# Fitting a nanobody to the toxin RelE

The site on the bacterial addiction module toxin RelE poses a mixed chemical problem: acidic side chains, lysines and hydrophobic patches share one largely helical surface. A binder has to cover the oily parts without leaving buried charges unpartnered. None of the nanobodies here has been made or tested, so all structures and binding effects are computed.

Target: MEQKRKLLYWEGSSKKDFKKFPIDVQKDMGVALFVVQLGRTPDSAKPWKGLGSGVYELVEDHRGDTFRAVYTVKVGDAVHVLHAFQKKSKSGIATPQPGVELIEKWLKAVLARHGASGRK

Starting nanobody: EVQVVESGGGLVQPGGSLRLSCAASGFSDEDSGYTVAWYRQAPGNQHERVAIIYVRGATNYPDSVKGRFTISRDNAKNTGYLQMNSLKSEDTAVYYCARFDFDVDTLPVKLYWGQGTQVTVSS

Backbone model:
């Protein structure tokens, strides 16, 4: 019935950081990640700009805070969660260069492990 | 220990309405909220999700039922609902309630289905 699920992998500290989210956020993102494992794009997903196709962020708002999980489906038959983080309310404008660098780091690591070369 | 039971299906004429119910029990996270989805399957077809309501209340529907179906839930009773209006012959299917049981340490999330309830739309 639902036999064609992609495997899901957590990169770096992404699982630990995800577990710090409010439980209701974790549950909603968990369902979204299940949808990704079935090969579909979940309702809360947006493309993550600047890293090519196949990189997305899940966005969940909760009590004025915004929670995000960045994942990729670029590599193999798998889902890789690259980074999970929270933004503060109101001026919860996207953070920051360190989070972007971490996403890039883990995407490169994932690509290197699978032998897929994004080099052009 | 975990149980999901659908009810409320039946025979209805085109343009008619039905309300499906999804009673769930035995879940460890009942008090903290839960996600419910409704899927349907007609003979020869794959399962199609027709509604979802997330823990925090957001909903989504495919275009084929948008505006006609409404998902809701009563968290205190651990019960989900699907209100189906303006039914068409294409809506004929077995309808399944899906209840998600989340644990971040066990992936993928665990999905529980009931045995389904038949909806037949026929003139």
């Amino acid at each position: 019935m639902e036999q064609k699920r992609k495997l899901l992998y957590w990169e770096g500290s992404s699982k630990k950081d995800f577990k710090k989210f409010p439980i209701d956020v974790q549950k909603d993102m968990g369902v979204a990640l299940f949808v990704v494992q079935l090969g579909r794009t979940p309702d809360s997903a947006k493309p993550w700009k600047g890293l090519g196709s196949g990189v997305y962020e899940l966005v969940e708002d909760h009590r004025g805070d915004t929670f995000r999980a960045v994942y990729t489906v670029k590599v193999g038959d798998a889902v890789h969660v690259l980074h999970a983080f929270q933004k503060k309310s109101k001026s919860g404008i996207a953070t920051p260069q360190p989070g972007v660098e971490l996403i890039e780091k883990w995407l490169k690591a994932v690509l290197a492990r699978h032998g897929a070369s994004g080099r052009k | 220990e975990v149980q999901v039971v659908e009810s409320g299906g039946g025979l209805v004429q085109p343009g008619g309405s039905l309300r499906l119910s999804c009673a769930a029990s035995g879940f460890s996270d009942e008090d903290s909220g839960y996600t419910v989805a409704w899927y349907r399957q007609a003979p020869g077809n794959q399962h199609e999700r027709v509604a979802i309501i997330y823990v925090r209340g957001a909903t989504n529907y495919p275009d084929s039922v948008k505006g006609r179906f409404t998902i809701s839930r009563d968290n205190a009773k651990n019960t989900g609902y699907l209100q189906m209006n303006s039914l068409k012959s294409e809506d004929t299917a077995v309808y399944y309630c899906a209840r998600f049981d989340f644990d971040v340490d066990t992936l993928p999330v665990k999905l529980y289905w009931g045995q389904g309830t038949q909806v037949t739309v026929s003139s």

Numbering runs sequentially along each chain, without an antibody scheme. Each trial mutates the baseline, the best design so far, and only predicted improvements are carried forward.

## Trial 1

Binder D29, in CDR1, grazes target K27. In CDR2, R56 forms salt bridges with target D28 and E60 and also contacts D24, D61 and H62. Does D29K/R56Y loosen the binder's hold?

Prediction: Yes, the modelled hold is reduced. Y56 keeps only a backbone hydrogen bond to target D28, and K29 has no steady partner. The lost salt bridges are the likely cause, though the mutations are not separated.

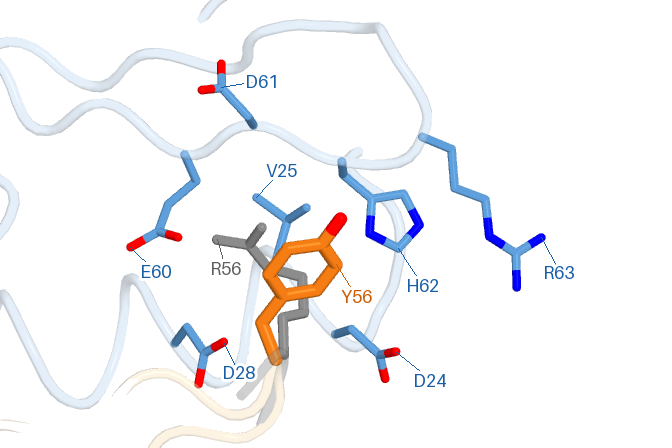
R56Y, with the old side chain in gray, the new in orange, and target D24, V25, D28, E60, D61, H62 and R63 in blue. The close-ups each come from a single predicted structure, whose polar contacts are dashed; the text counts only contacts that most of the models share.

## Trial 2

Binder D29 only brushes target K27. Is D29Y a mutation to regret?

Prediction: Not really; computed binding is about the same. Y29 makes no lasting contact, suggesting a peripheral position, although binder S32 gains a hydrogen bond to target D24.

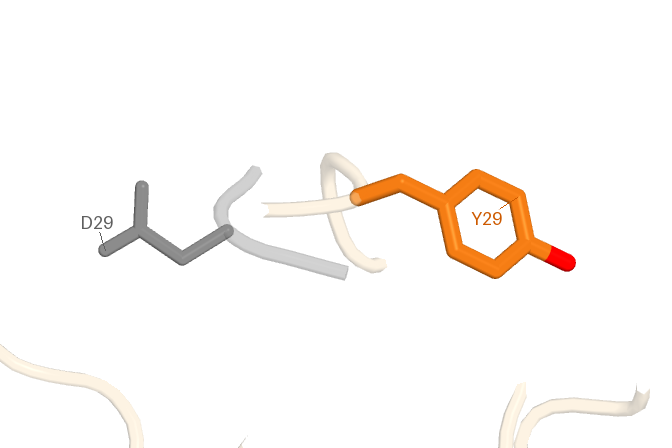
D29Y, with the old binder laid onto the new pose and no target residue close enough to draw.

## Trial 3

In CDR2, Y54 rests against target D28 and V31 and hydrogen-bonds to D43. In CDR3, L107 lies on target L8 and W10. Does Y54I/L107M make the binder less sticky?

Prediction: No, it is modelled as stickier and becomes the baseline. I54 touches target D28, M107 meets target R5, and binder V109 gains target V31. The loops may settle more comfortably, but neither mutation can be credited alone.

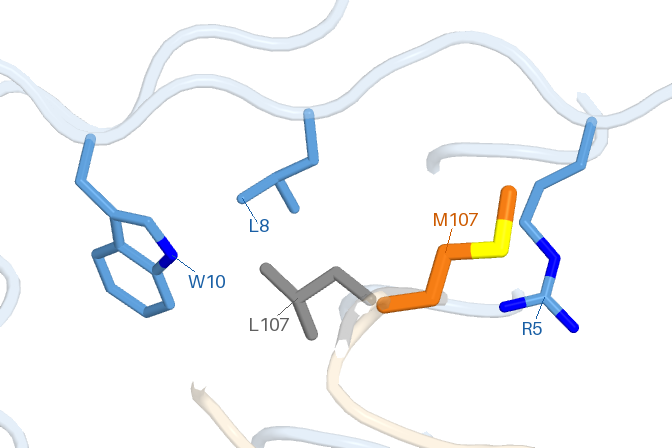
L107M with target R5, L8 and W10.

## Trial 4

F100, in CDR3, covers target V31 and F34. Would F100L bind less well than the baseline?

Prediction: Yes, weaker binding is expected. Leucine reaches the same residues, but probably fills this hydrophobic patch less fully than an aromatic ring.

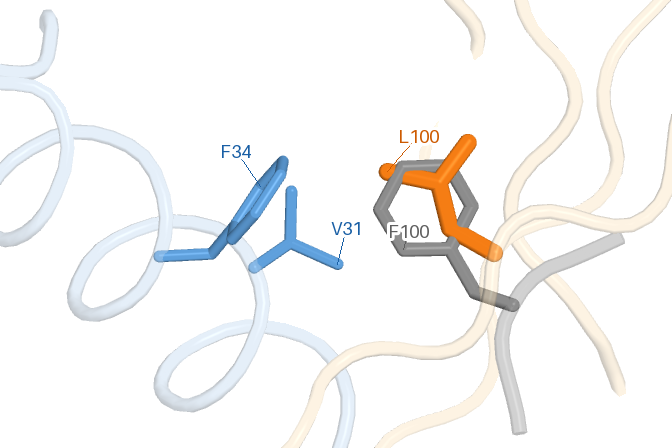
F100L with target V31 and F34.

## Trial 5

Binder R56 pairs with target D28 and E60. In CDR3, V109 sits against target G30, V31 and F34, with a backbone hydrogen bond to R5. Does R56H/V109E weaken the grip?

Prediction: Yes, the computed grip is far weaker. No reliable pose emerges, so the new contacts are unknown. Plausibly, the mostly neutral histidine cannot replace arginine, and glutamate is costly to bury on a nonpolar surface.

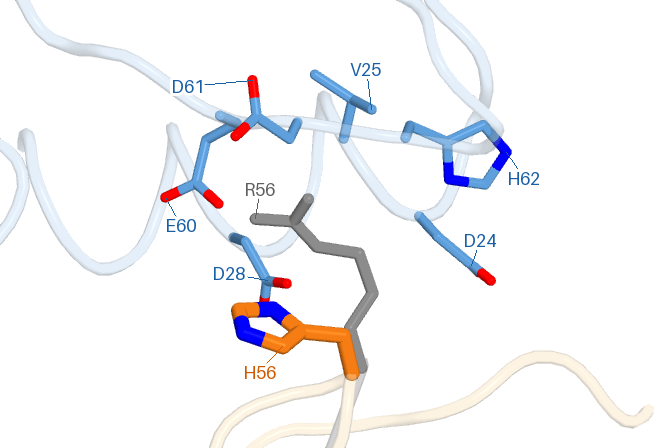
R56H with target D24, V25, D28, E60, D61 and H62.

## Trial 6

In CDR2, V55 contacts target D24, K27 and D28. In CDR3, V104 nestles against target W10, F18 and K19, while D105 forms salt bridges with target K15 and K19. Would ordering V55F/V104I/D105T bring regret?

Prediction: Probably; modelled binding gets worse. F55 keeps the same partners, I104 loses target W10, and T105 merely grazes target K15. Binder S32 and G33 also lose their hydrogen bonds to target K27. These polar losses may outweigh any benefit of added bulk.

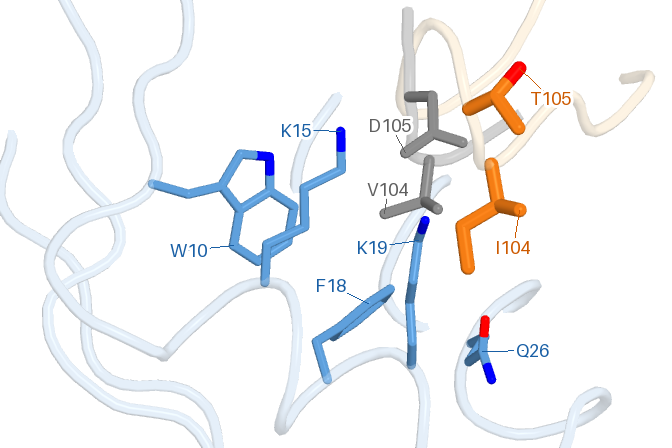
V104I/D105T with target W10, K15, F18, K19 and Q26.

## Trial 7

In CDR1, S32 hydrogen-bonds to target K27. Binder I54 touches target D28, and binder R56 bridges target D28 and E60. Is S32R/I54Y/R56T less sticky?

Prediction: Yes, it is computed to be less sticky. R32 scarcely reaches target K27, Y54 regains its hydrogen bond to target D43, and T56 hydrogen-bonds to target D28. Binder R49 gains a salt bridge to target D43, but the gains apparently fall short of the losses.

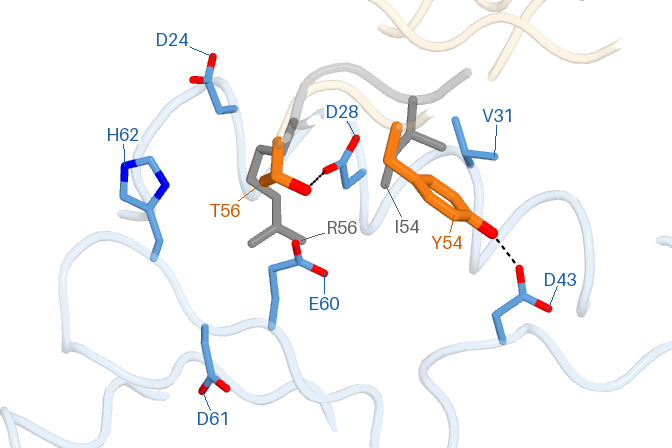
I54Y/R56T with target D24, D28, V31, D43, E60, D61 and H62.

## Trial 8

Binder R56 lies among target D24, D28 and E60 and bonds to the backbone of D61. Would R56T alone bind less well than the baseline?

Prediction: Yes, far less well in the model. T56 retains just a hydrogen bond to target D28, and some CDR3 packing disappears. This isolates the arginine's importance: its length and positive charge probably let it span the acidic cluster.

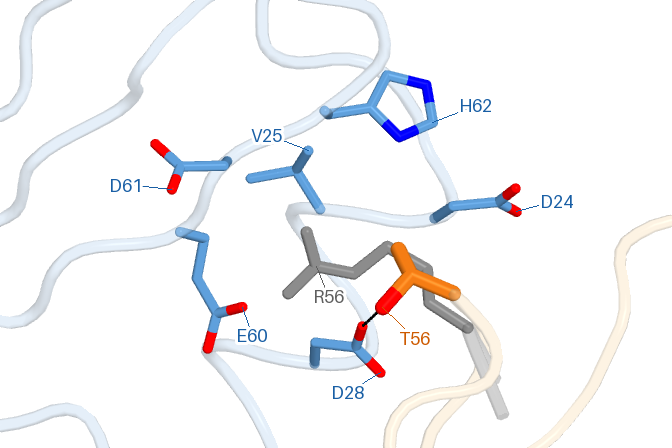
R56T with target D24, V25, D28, E60, D61 and H62.

## Trial 9

In CDR1, G33 makes a backbone hydrogen bond to target K27. Binder I54 and V55 both contact target D28, and the valine also meets target D24 and K27. Does G33D/I54S/V55R reduce the hold?

Prediction: Yes, the predicted hold falls sharply. The pose is too uncertain for contacts to explain why. Crowding at the former glycine and lost hydrophobic packing are both possible.

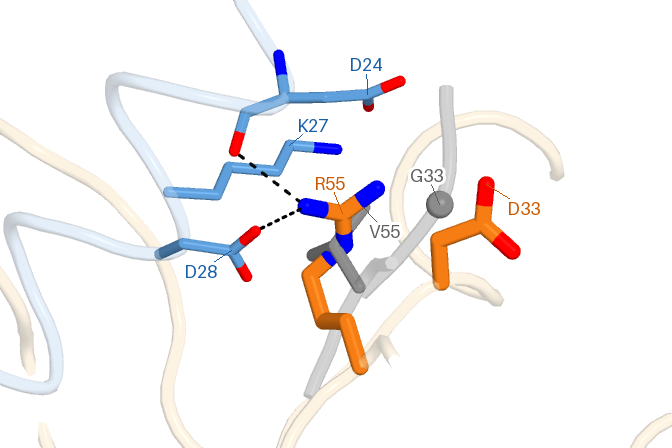
G33D/V55R with target D24, K27 and D28.

## Trial 10

Binder V104 fits against target W10, F18 and K19. Is V104Y an order to regret?

Prediction: Probably; computed binding declines. Y104 only skims target K19, and binder D105 loses both salt bridges. The ring seems too large for this spot and may displace the loop.

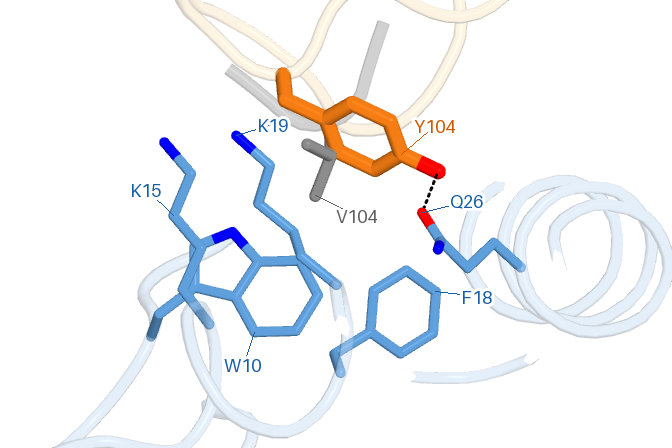
V104Y with target W10, K15, F18, K19 and Q26.

## Trial 11

Binder R56 engages the target's acidic cluster, while binder V104 meets target W10, F18 and K19. Does R56T/V104T lower stickiness?

Prediction: Yes, it is modelled as much less sticky. T56 hydrogen-bonds to target D28, and T104 trades its packing for a backbone hydrogen bond to target K19. R56T alone already gives a large predicted loss, so the effect of V104T is unclear.

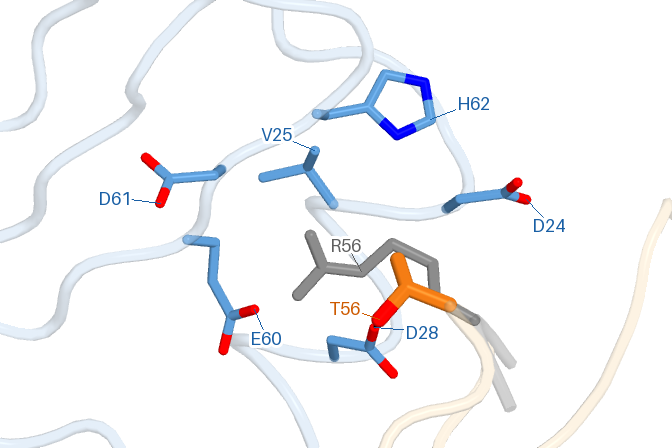
R56T with target D24, V25, D28, E60, D61 and H62.

## Trial 12

In the current baseline, binder D29 forms a salt bridge with target K27. Would D29E bind less well?

Prediction: No, it is expected to bind about as well. E29 has no stable contact, which suggests that the bridge contributes little.

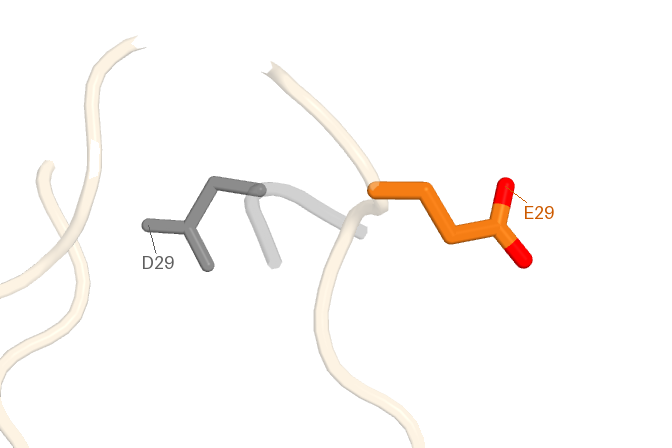
D29E, with the old binder overlaid on the new pose and no target residue near enough to draw.

## Trial 13

P108, in CDR3, leans on target L8 and G30. Does P108E loosen the hold?

Prediction: No, the computed hold becomes firmer, and this is the new baseline. E108 has no steady partner, but the pose shifts. Framework R49 gains a salt bridge to target D43 and binder V104 reaches target I23, while some other contacts disappear. Removing proline may free the loop, though the contacts give no clear explanation.

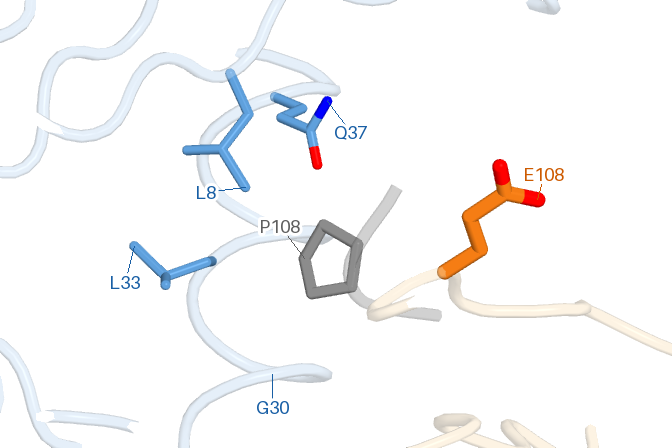
P108E with target L8, G30, L33 and Q37.

## Trial 14

Binder V55 lies against target D24, K27 and D28, and binder F100 against target V31 and F34. Would V55D/F100A be a regrettable choice?

Prediction: Probably; modelled binding is far worse. The pose moves, leaving D55 near the like charges of target D43 and E60, while A100 touches only target F34. Repulsion and reduced hydrophobic cover may both contribute.

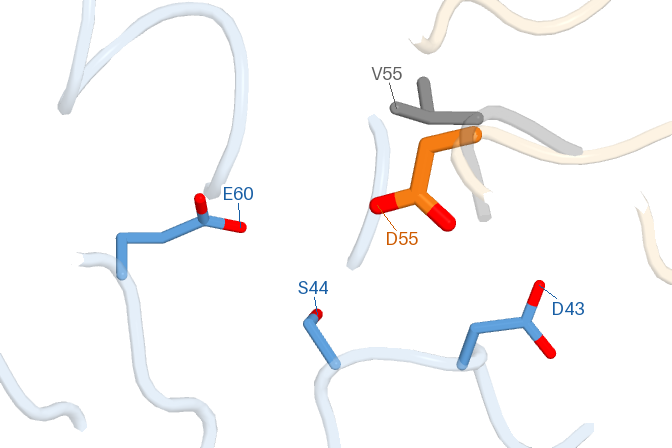
V55D, with the old binder laid onto the new pose, beside target D43, S44 and E60.

## Trial 15

Binder V55 touches target D24, K27 and D28. N60, in CDR2, meets target D43, and binder F100 covers target V31 and F34. Is V55K/N60K/F100M less sticky?

Prediction: Yes, it is predicted to be far less sticky. All three positions keep their partners, and K55 even adds a salt bridge to target D24. However, binder R56 loses its packing against target D24, E60 and H62. That disturbance, or the missing aromatic ring, could explain the drop.

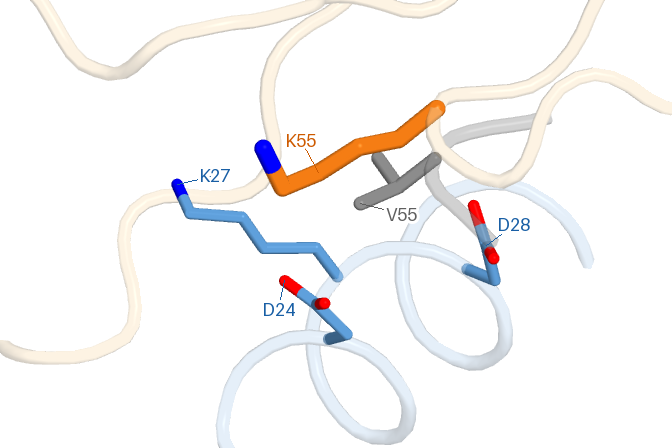
V55K with target D24, K27 and D28.

## Trial 16

In CDR2, A58 has no steady contact and N60 rests on target D43. Binder D105 now only grazes target K19. Would A58K/N60Y/D105R bind less well than the baseline?

Prediction: No, it is expected to bind better and becomes the baseline. K58 remains unpartnered, Y60 lies on target D43, and R105 brushes target K19, so these contacts do not explain the gain. A broader ring or extra positive charge near an acidic surface might help.

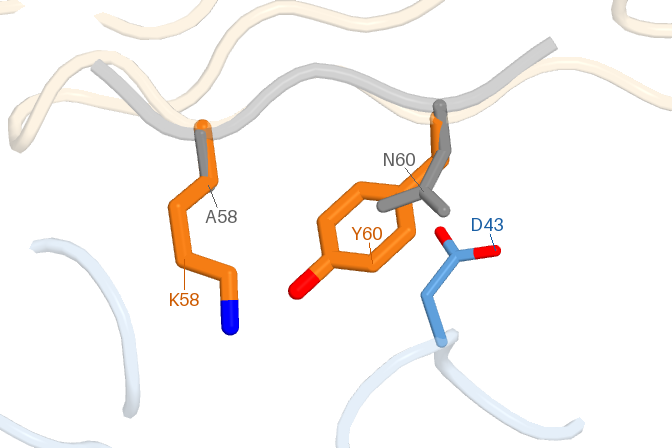
A58K/N60Y with target D43.

## What RelE asks of a binder

The best design overall carries Y54I/A58K/N60Y/D105R/L107M/P108E. It is predicted to bind far better than the start, with a confidently modelled interface.

Final nanobody: EVQVVESGGGLVQPGGSLRLSCAASGFSDEDSGYTVAWYRQAPGNQHERVAIIIVRGKTYYPDSVKGRFTISRDNAKNTGYLQMNSLKSEDTAVYYCARFDFDVRTMEVKLYWGQGTQVTVSS

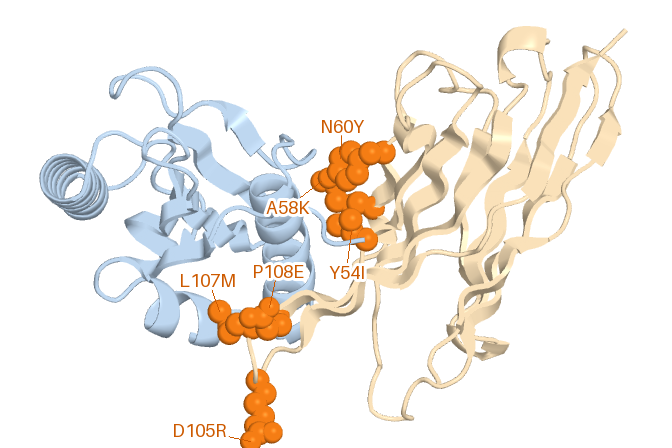
The final complex, with the target pale blue, the binder pale orange and side chains that differ from the start as orange spheres.

The predictions favor a long, positive arginine at binder position 56, bridging target D28 and E60, and an aromatic F100 over target V31 and F34. At binder position 104, they prefer compact valine to tyrosine. Single mutations support each choice, as well as glutamate over proline at 108, whereas position 29 tolerates both tyrosine and glutamate.

Other preferences rest on combined mutations or contacts alone. In the final model, binder S32 and G33 hydrogen-bond to target K27, and nonpolar I54 and V55 of CDR2 lie against target D28. Binder R49 and Y60 meet target D43. CDR3 supplies hydrophobic cover: its F102 and M107 share target F18, and its V109 and L111 share target F34.

The predictions argue against replacing binder R56, shrinking F100 or putting a bulky ring at 104. More tentatively, they disfavor charged side chains at 33, 55 and 109. An added salt bridge does not ensure better predicted binding, so judge each mutation by what happens across the whole interface.